Engineer: The starting design is an antibody Fv against an HTH hxlR-type domain-containing protein from Actinomycetes.

The target is: MAGACPSRAVLEHVTSKWGSLTLTALSSEPARFGELRRTIGGISEKMLSQTLKSLESDGLVDRRVQSTTPLHVDYALTPSGQTVAQAVRTLVLAVYDVMPEVLKVADSA

The Fv is: VH: QVQLVQSGAELKKPGASVKLSCKASGYTFTDYYISWVKQATGQGLEWIGEIDPEDGGTYYNEKFKGRATLTADKSTSTAYMELRSLRSEDSAVYFCARSIPIVGMQIWGTGTTVTVSS VL: DIQMTQSPSSLSASVGDRVTITCKASDHVGNFLAWYQQKPGQAPRLLISGADYLQTGVPSRFSGSGTGKDYTLTISSLQPEDFATYYCQQGRGLSTTFGGGTKVEIK

Backbone model:
């Protein structure tokens, strides 16, 4: 990948709306696709699939086939993914925590 | 401010239905789930289910599946829970709460008391 | 469904005591663990998200910890206003489950 800044590209992926929420949803325990959709909320199957593939390509998420009869697939953070997700999780939780106050300020403006 | 305003108390007979409302204000209604929680007198909290107001998607506690129906009206920013085939065990306070699974239930309504008696 | 076993069901303690409440999940719940305080006649109040994230406006004497299946709420120095019932809640997977609650009584 000529001319790319790998750390900036990964930073953009993990701080994106769906990237940050997916990492947060996986930050302590593996999850199946449908569980991720519920946890994140408002994400389409296509968008979640694209997000997971992006994070997998970054080396932050593994797709794991746990069984094939019946098929059981889950997603888990790699060790690098766990390091990144710990920071991202704190950011995501803090934003959700402060939004009622942020909305009061917006209404006052 | 962010708040959830719930409908008033209900007195019902066994076998009837009840439909409770939860009107949201102070935030974008479609950005969060609305969860419904039952608390019988002197008892703990029991999750009934949740609705995503964006697309109407629902998740239910299996115990209430088939009897509870969650809906939402985007135009009025109001969530509803209908509980059918009421029994005395359904007498409880019913809360609505704004929720996201990774956060929990951050904003709660004050609850609606439902009394089921013959 | 993931079951949440909360203990103790009740406790009595003096002002200033360190209080510990535990929840054990039947499966791993991780980040999807929240803690609530409920006073009589009121709706529950969210104290902690994600097992360990203290909500704004909650006193710093409250803290949460735990991973996997085992979670703890700690009140480092119990105050008279902490008389309440405390609940854990998990939201992993396709459902949400509350623990049975812990009633904290102040001597």
């Amino acid at each position: 990948m000529a001319g790319a800044c790998p750390s900036r590209a990964v930073l953009e992926h993990v701080t994106s709306k769906w990237g940050s929420l997916t990492l947060t949803a996986l930050s302590s325990e593996p999850a199946r696709f449908g569980e991720l959709r519920r946890t994140i909320g408002g994400i389409s199957e296509k968008m979640l699939s694209q997000t997971l593939k992006s994070l997998e390509s970054d080396g932050l998420v593994d797709r794991r086939v746990q069984s094939t009869t019946p098929l059981h697939v889950d997603y888990a953070l790699t060790p690098s993914g766990q390091t990144v997700a710990q920071a991202v999780r704190t950011l995501v939780l803090a934003v959700y925590d402060v939004m009622p106050e942020v909305l009061k300020v917006a209404d006052s403006a | 401010q962010v708040q959830l305003v719930q409908s008033g108390a209900e007195l019902k007979k066994p076998g009837a239905s009840v439909k409770l409302s939860c009107k949201a204000s102070g935030y974008t209604f479609t950005d969060y789930y609305i969860s419904w929680v039952k608390q019988a007198t002197g008892q703990g909290l029991e999750w009934i289910g949740e609705i995503d107001p964006e697309d109407g998607g629902t998740y239910y506690n299996e115990k209430f599946k088939g009897r509870a129906t969650l809906t939402a009206d985007k135009s009025t920013s109001t969530a509803y829970m209908e509980l059918r085939s009421l029994r005395s065990e359904d007498s409880a306070v019913y809360f609505c709460a704004r929720s996201i699974p990774i956060v929990g239930m951050q904003i709660w309504g004050t609850g609606t008391t439902v009394t089921v008696s013959s | 469904d993931i079951q949440m076993t909360q203990s103790p069901s009740s406790l009595s303690a003096s002002v200033g005591d360190r209080v510990t409440i535990t929840c054990k999940a039947s499966d791993h719940v991780g980040n999807f663990l929240a803690w609530y305080q409920q006073k009589p006649g009121q709706a529950p109040r969210l104290l902690i998200s994600g097992a360990d994230y203290l909500q704004t406006g909650v006193p710093s004497r409250f803290s949460g910890s735990g991973t996997g299946k085992d979670y703890t709420l700690t009140i480092s120095s119990l105050q008279p206003e902490d008389f309440a019932t405390y609940y854990c809640q998990q939201g992993r997977g396709l459902s949400t489950t509350f623990g049975g609650g812990t009633k904290v009584e102040i001597k």

How does it sit?

Analyst: Numbering sequentially along each chain, heavy CDR-H3 lies against target Thr24, Thr39 and Tyr96. Light CDR-L1 meets target Ser27 to Glu29, CDR-L2 reaches Arg89 and Asp97, and both chains surround Arg38. Every structure and outcome here is computed, so each verdict on binding is a prediction, not a measurement.

Engineer: Each step mutates the parent, the best design so far. What does light S49D/L54I do?

Analyst: It scores far below the parent. Framework Ser49 only grazes target Leu93, and CDR-L2 Leu54 grazes Asp97. The variant has no reliable pose, so any cause is a guess, though a charge beside greasy Leu93 could be costly.

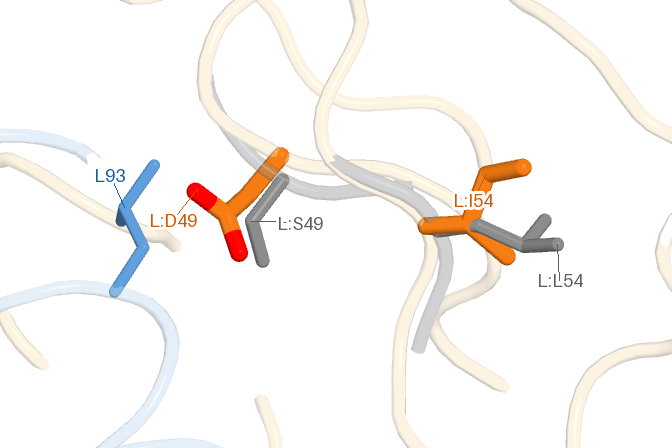
Light S49D/L54I overlaid on the parent's pose near Leu93, with old side chains gray, new ones orange and target residues blue. Dashes in these pictures mark polar contacts in a single prediction; the description keeps to bonds found in a majority of the models.

Engineer: And heavy I100F, in CDR-H3?

Analyst: The two score about level, so the parent stays. The ring keeps isoleucine's contact with target Tyr96 and adds Ile40, but heavy Gln106 leaves target Pro100, perhaps cancelling the gain.

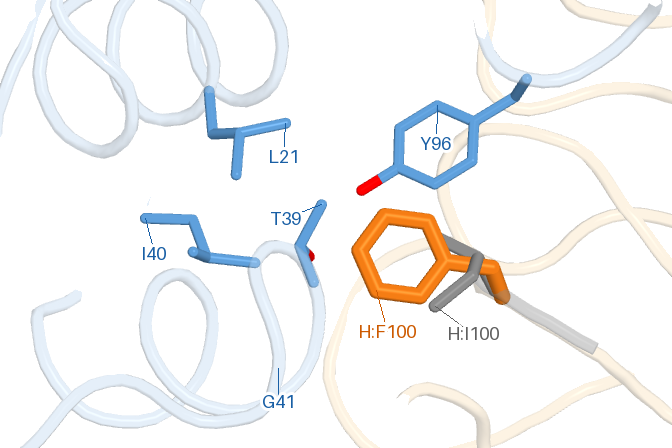
Heavy I100F with target Ile40 and Tyr96.

Engineer: What about heavy V103I with light N31Y?

Analyst: That scores above the parent and replaces it. The longer heavy Ile103 adds target Leu93 to its Tyr96 contact. Light Tyr31 gives up asparagine's hydrogen bonds and rests against target Ser27, Ser28 and Arg89. Heavy Ile102 also reaches Arg89 and Leu93, while heavy Tyr33 and Glu50 release Arg38. Broader packing seems to outweigh the lost polar bonds, but neither mutation can be credited alone.

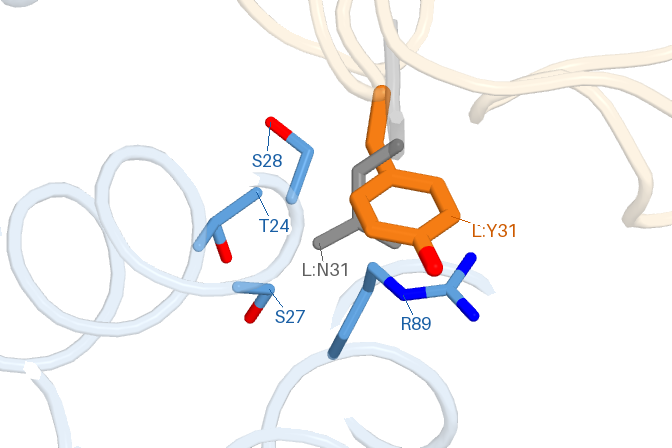
Light N31Y among target Ser27, Ser28 and Arg89.

Engineer: Light S49T?

Analyst: It scores below the parent. Threonine, like serine, just brushes target Leu93, but heavy Ile102 loses Arg89 and Leu93. The added methyl may disturb neighboring packing, and heavy Tyr33's return to target Arg38 does not compensate.

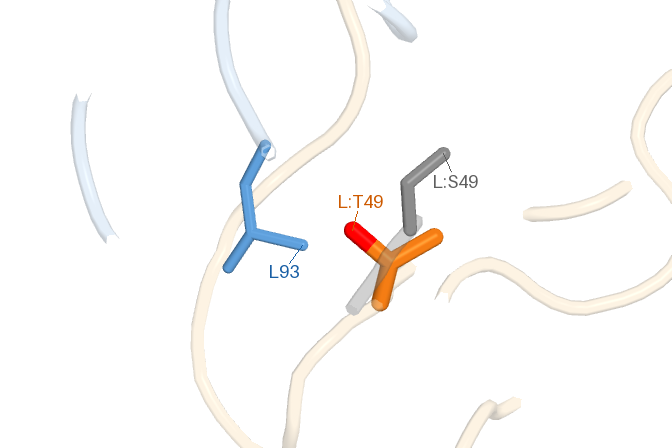
Light S49T beside target Leu93.

Engineer: Suppose heavy I102L moves a branch point.

Analyst: This scores above the parent and is carried forward. Leucine keeps target Thr24 and Leu93 but drops Arg89, which also loses its hydrogen bond to light Gly50 and salt bridge to light Asp52. The contacts don't explain the gain; leucine's shape may simply fit better.

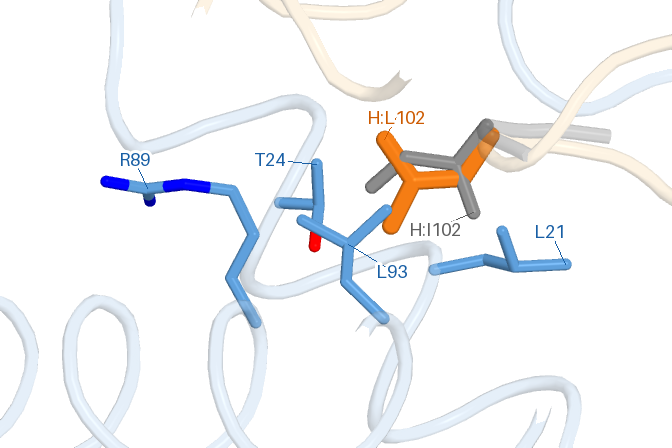
Heavy I102L with target Thr24, Arg89 and Leu93.

Engineer: How does heavy Y32F/L102G fare?

Analyst: It scores far below the parent. In CDR-H1, Phe32 still meets target Tyr96, but Gly102 has no side chain to cover Thr24 and Leu93. That gap, and perhaps a floppier loop, is the likelier cause. The light chain's bonds to target Arg89 return without rescuing it.

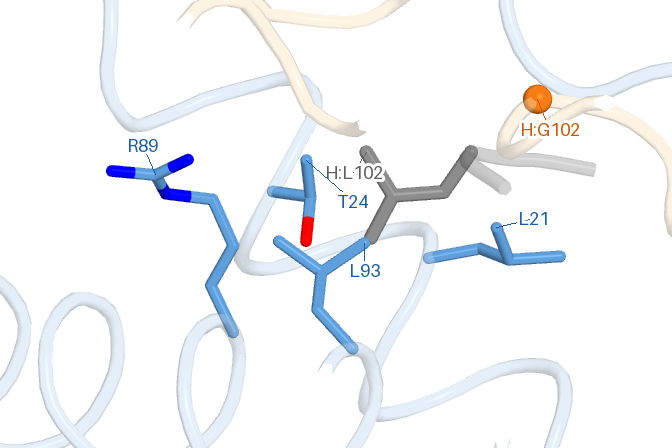
Heavy L102G near target Thr24 and Leu93.

Engineer: Heavy Y32D with light G93N?

Analyst: The score is essentially unchanged, and the parent stands. Heavy Asp32 hardly reaches target Tyr96, where tyrosine packed. In CDR-L3, Asn93 loses glycine's backbone hydrogen bond to target Thr39 and only skims Arg38. Neither lost contact appears essential here.

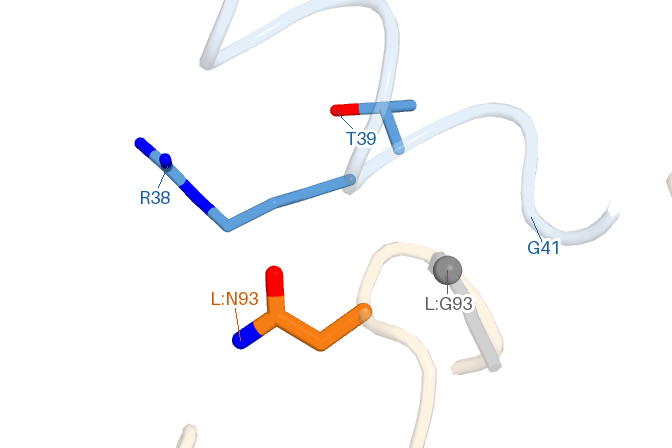
Light G93N near target Arg38 and Thr39.

Engineer: Take heavy Y59Q with light G30S.

Analyst: The pair scores far below the parent. In CDR-H2, position 59 loses a faint touch on target Gly42. Light 30 goes from skimming target Ser28 to packing on Ala25, and light Gln55 slips off Asp97. These small changes hardly explain the drop, though CDR-L1 may need glycine's backbone freedom.

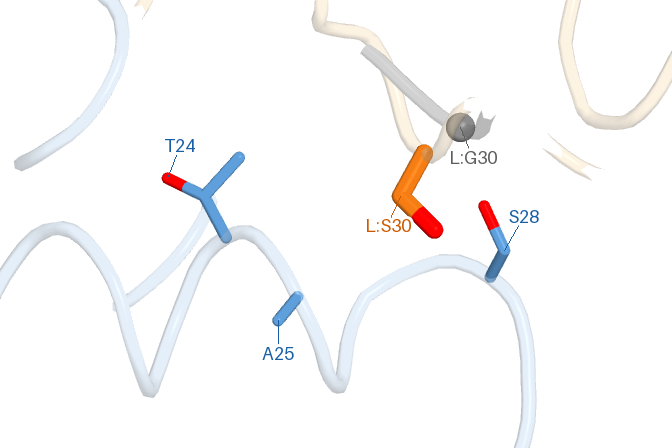
Light G30S near target Ala25 and Ser28.

Engineer: What comes of heavy I103W with light H28N?

Analyst: A score far below the parent's. Heavy Trp103 adds target Leu21, Thr24 and Arg89 to Leu93 and Tyr96. Light Asn28 keeps histidine's packing on target Glu29 and hydrogen-bonds to it and Ser28. But heavy Leu102 loses Thr24 and Leu93, and heavy Tyr32 loses Tyr96, suggesting that the indole crowds out its neighbors.

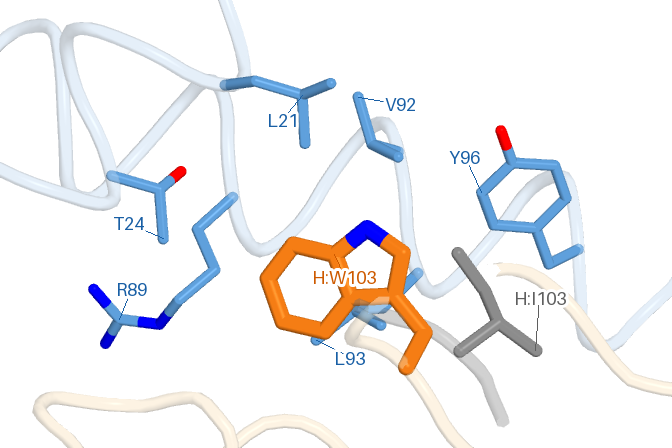
Heavy I103W among target Leu21, Thr24, Leu93 and Tyr96.

Engineer: And light F32M, in CDR-L1?

Analyst: It scores below the parent. Phenylalanine spans target Leu21, Thr24, Ala25 and Thr39; methionine keeps only Thr39. The pose shifts, with heavy Leu102 leaving target Leu93 and heavy Tyr33 and Glu50 regaining Arg38. The flat ring probably helps seat the Fv.

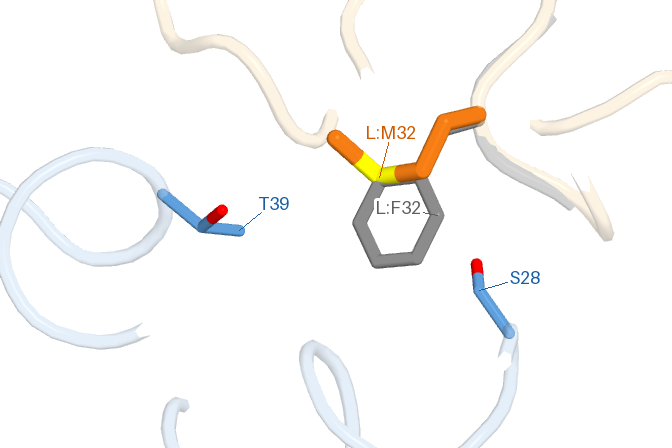
Light F32M near target Ser28 and Thr39, with the old binder overlaid on the new pose.

Engineer: Next door, light Y31M?

Analyst: Here the design scores far below the parent. Methionine holds target Arg89 but loses Ser27 and Ser28, even as the light chain's bonds to Arg89 return. This single mutation suggests that tyrosine's broad ring matters for covering both serines.

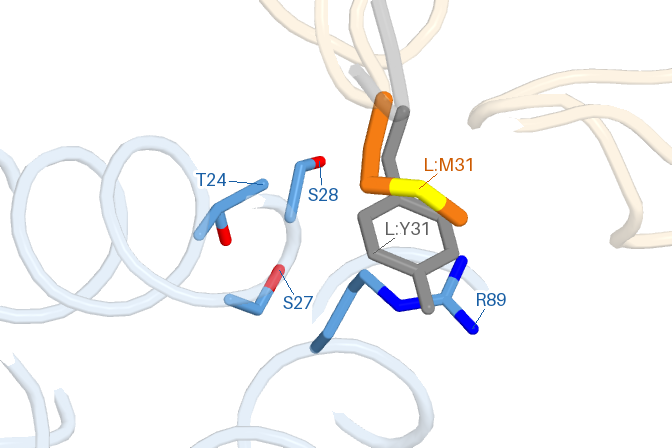
Light Y31M with target Ser27, Ser28 and Arg89.

Engineer: What happens with heavy P101L/L102F?

Analyst: It scores far below the parent. Pro101 lies against target Leu21, whereas Leu101 only brushes Thr39 and Gly41. Phe102 keeps target Thr24 and Leu93 and adds Arg89, but heavy Tyr32 loses Tyr96. Losing proline's rigidity or adding bulk could distort CDR-H3.

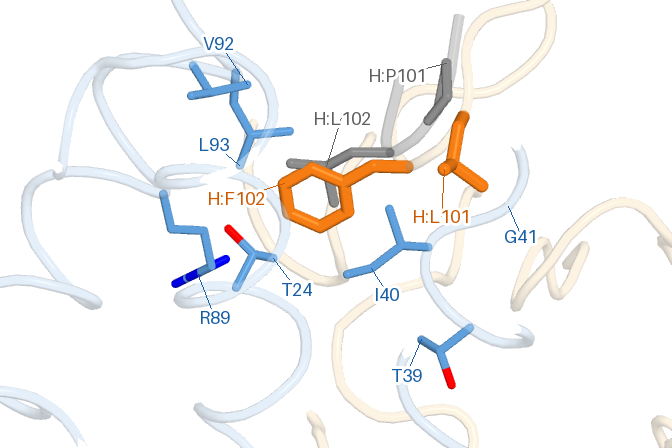
Heavy P101L/L102F with target Thr24, Thr39, Arg89 and Leu93.

Engineer: Heavy Q106N with light G30Y?

Analyst: That combination scores below the parent. The shorter heavy Asn106 loses glutamine's hydrogen bond to the target Tyr96 backbone and its packing on Pro100. Light Tyr30 gains target Ala25, Ser28 and Thr39, but light Phe32 loses Thr24. Either lost reach or crowding could be responsible.

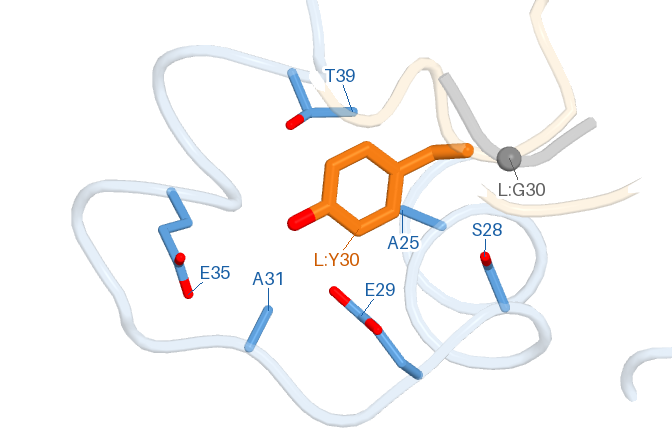
Light G30Y near target Ala25, Ser28 and Thr39.

Engineer: How about heavy I100F with light Q55M?

Analyst: Together they score above the parent and become the new one. Heavy Phe100 keeps target Tyr96 and adds Lys17, whose carbon chain and charge can both suit a ring. In CDR-L2, Met55 packs against target Asp97 as glutamine did. I100F alone was neutral on an earlier parent, so the gain could reflect methionine, the changed surroundings or both.

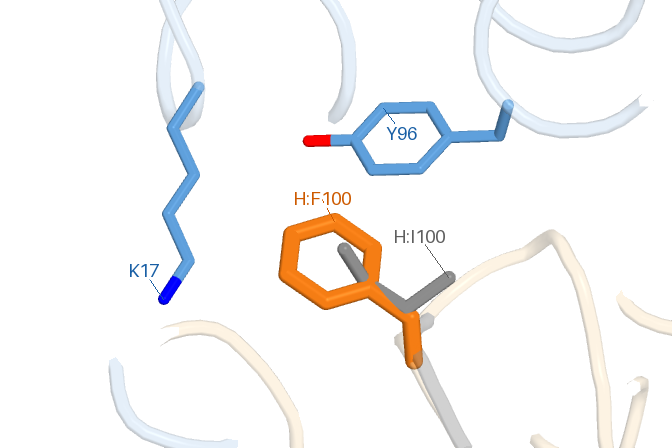
Heavy I100F with target Lys17 and Tyr96.

Engineer: And heavy Y32A with light F32L?

Analyst: This variant scores below the parent. Heavy Ala32 loses target Tyr96, and light Leu32 keeps Thr39 but loses Thr24 and Ala25. The pose moves, and CDR-H3 gives up contacts with target Lys17, Leu21 and Leu93. The resemblance to light F32M points toward the missing light-chain ring.

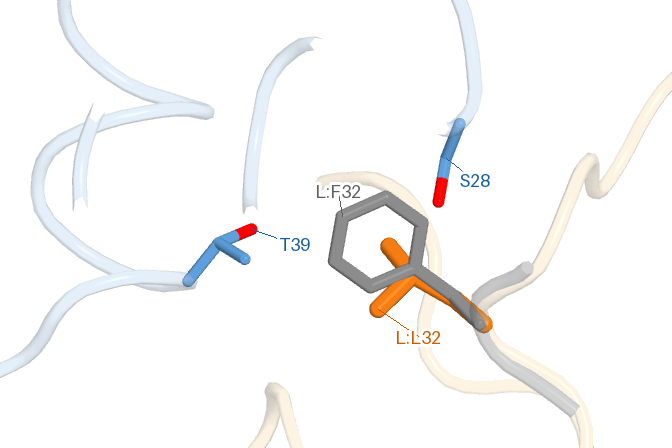
Light F32L near target Ser28 and Thr39, with the old binder overlaid on the new pose.

Engineer: What of heavy P101I/I103F?

Analyst: It scores below the parent. Position 101 trades target Leu21 for Lys17, which heavy Phe100 loses. Phe103 adds target Thr24 to Leu93 and Tyr96, while heavy Leu102 loses Thr24 and heavy Tyr32 loses Tyr96. Larger residues again seem to take over their neighbors' contacts.

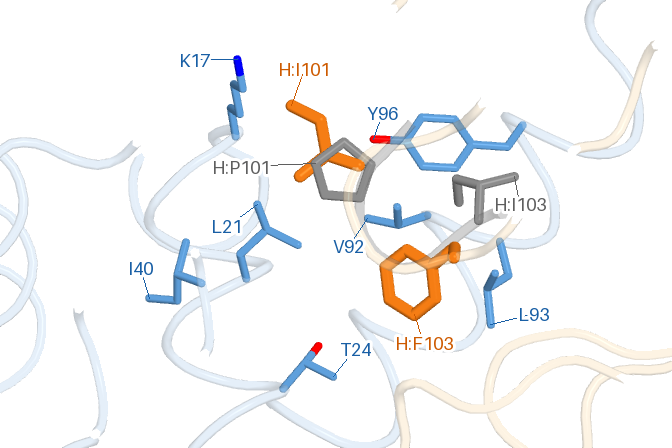
Heavy P101I/I103F with target Lys17, Leu21, Thr24 and Tyr96.

Engineer: Which design is best overall?

Analyst: The one carrying heavy I100F/I102L/V103I and light N31Y/Q55M. It scores far above the start, with a confidently predicted interface.

Its sequence is: VH: QVQLVQSGAELKKPGASVKLSCKASGYTFTDYYISWVKQATGQGLEWIGEIDPEDGGTYYNEKFKGRATLTADKSTSTAYMELRSLRSEDSAVYFCARSFPLIGMQIWGTGTTVTVSS VL: DIQMTQSPSSLSASVGDRVTITCKASDHVGYFLAWYQQKPGQAPRLLISGADYLMTGVPSRFSGSGTGKDYTLTISSLQPEDFATYYCQQGRGLSTTFGGGTKVEIK

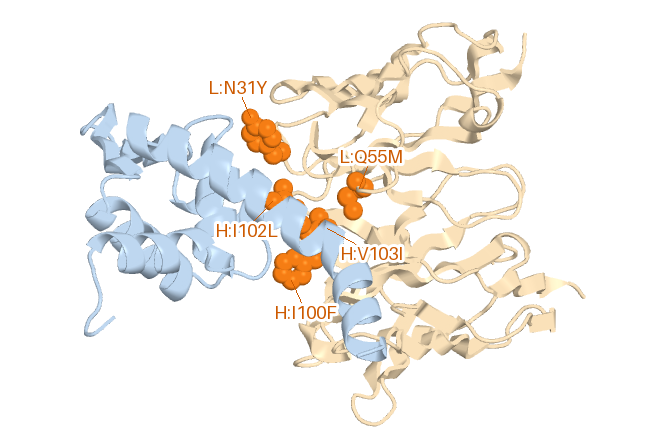
The final complex, with the target pale blue, the binder pale orange and side chains that differ from the start as orange spheres.

Engineer: So what does this target want from a binder?

Analyst: The predictions favor fitted hydrophobic packing across target Leu21, Thr24, Leu93 and Tyr96. Heavy CDR-H3 supplies it with a ring at 100, proline at 101, leucine at 102 and isoleucine at 103. The light chain does best with aromatics: Tyr31 over target Ser27, Ser28 and Arg89, and Phe32 over Thr24, Ala25 and Thr39. Alongside these, heavy Gln106 hydrogen-bonds to the target backbone at Tyr96 and Asp97, while light Tyr53 and Thr56 bond to Asp97, with Met55 packed against it.

The predictions disfavor replacing either of those CDR-L1 rings with a nonaromatic side chain, or enlarging light Ser49. On evidence from paired mutations, they also argue against replacing light Gly30 or heavy Pro101, stripping heavy 102, or putting rings at heavy 102 or 103. Salt bridges to target Arg38 and Arg89 appear dispensable, and are not worth regaining at the expense of that packing.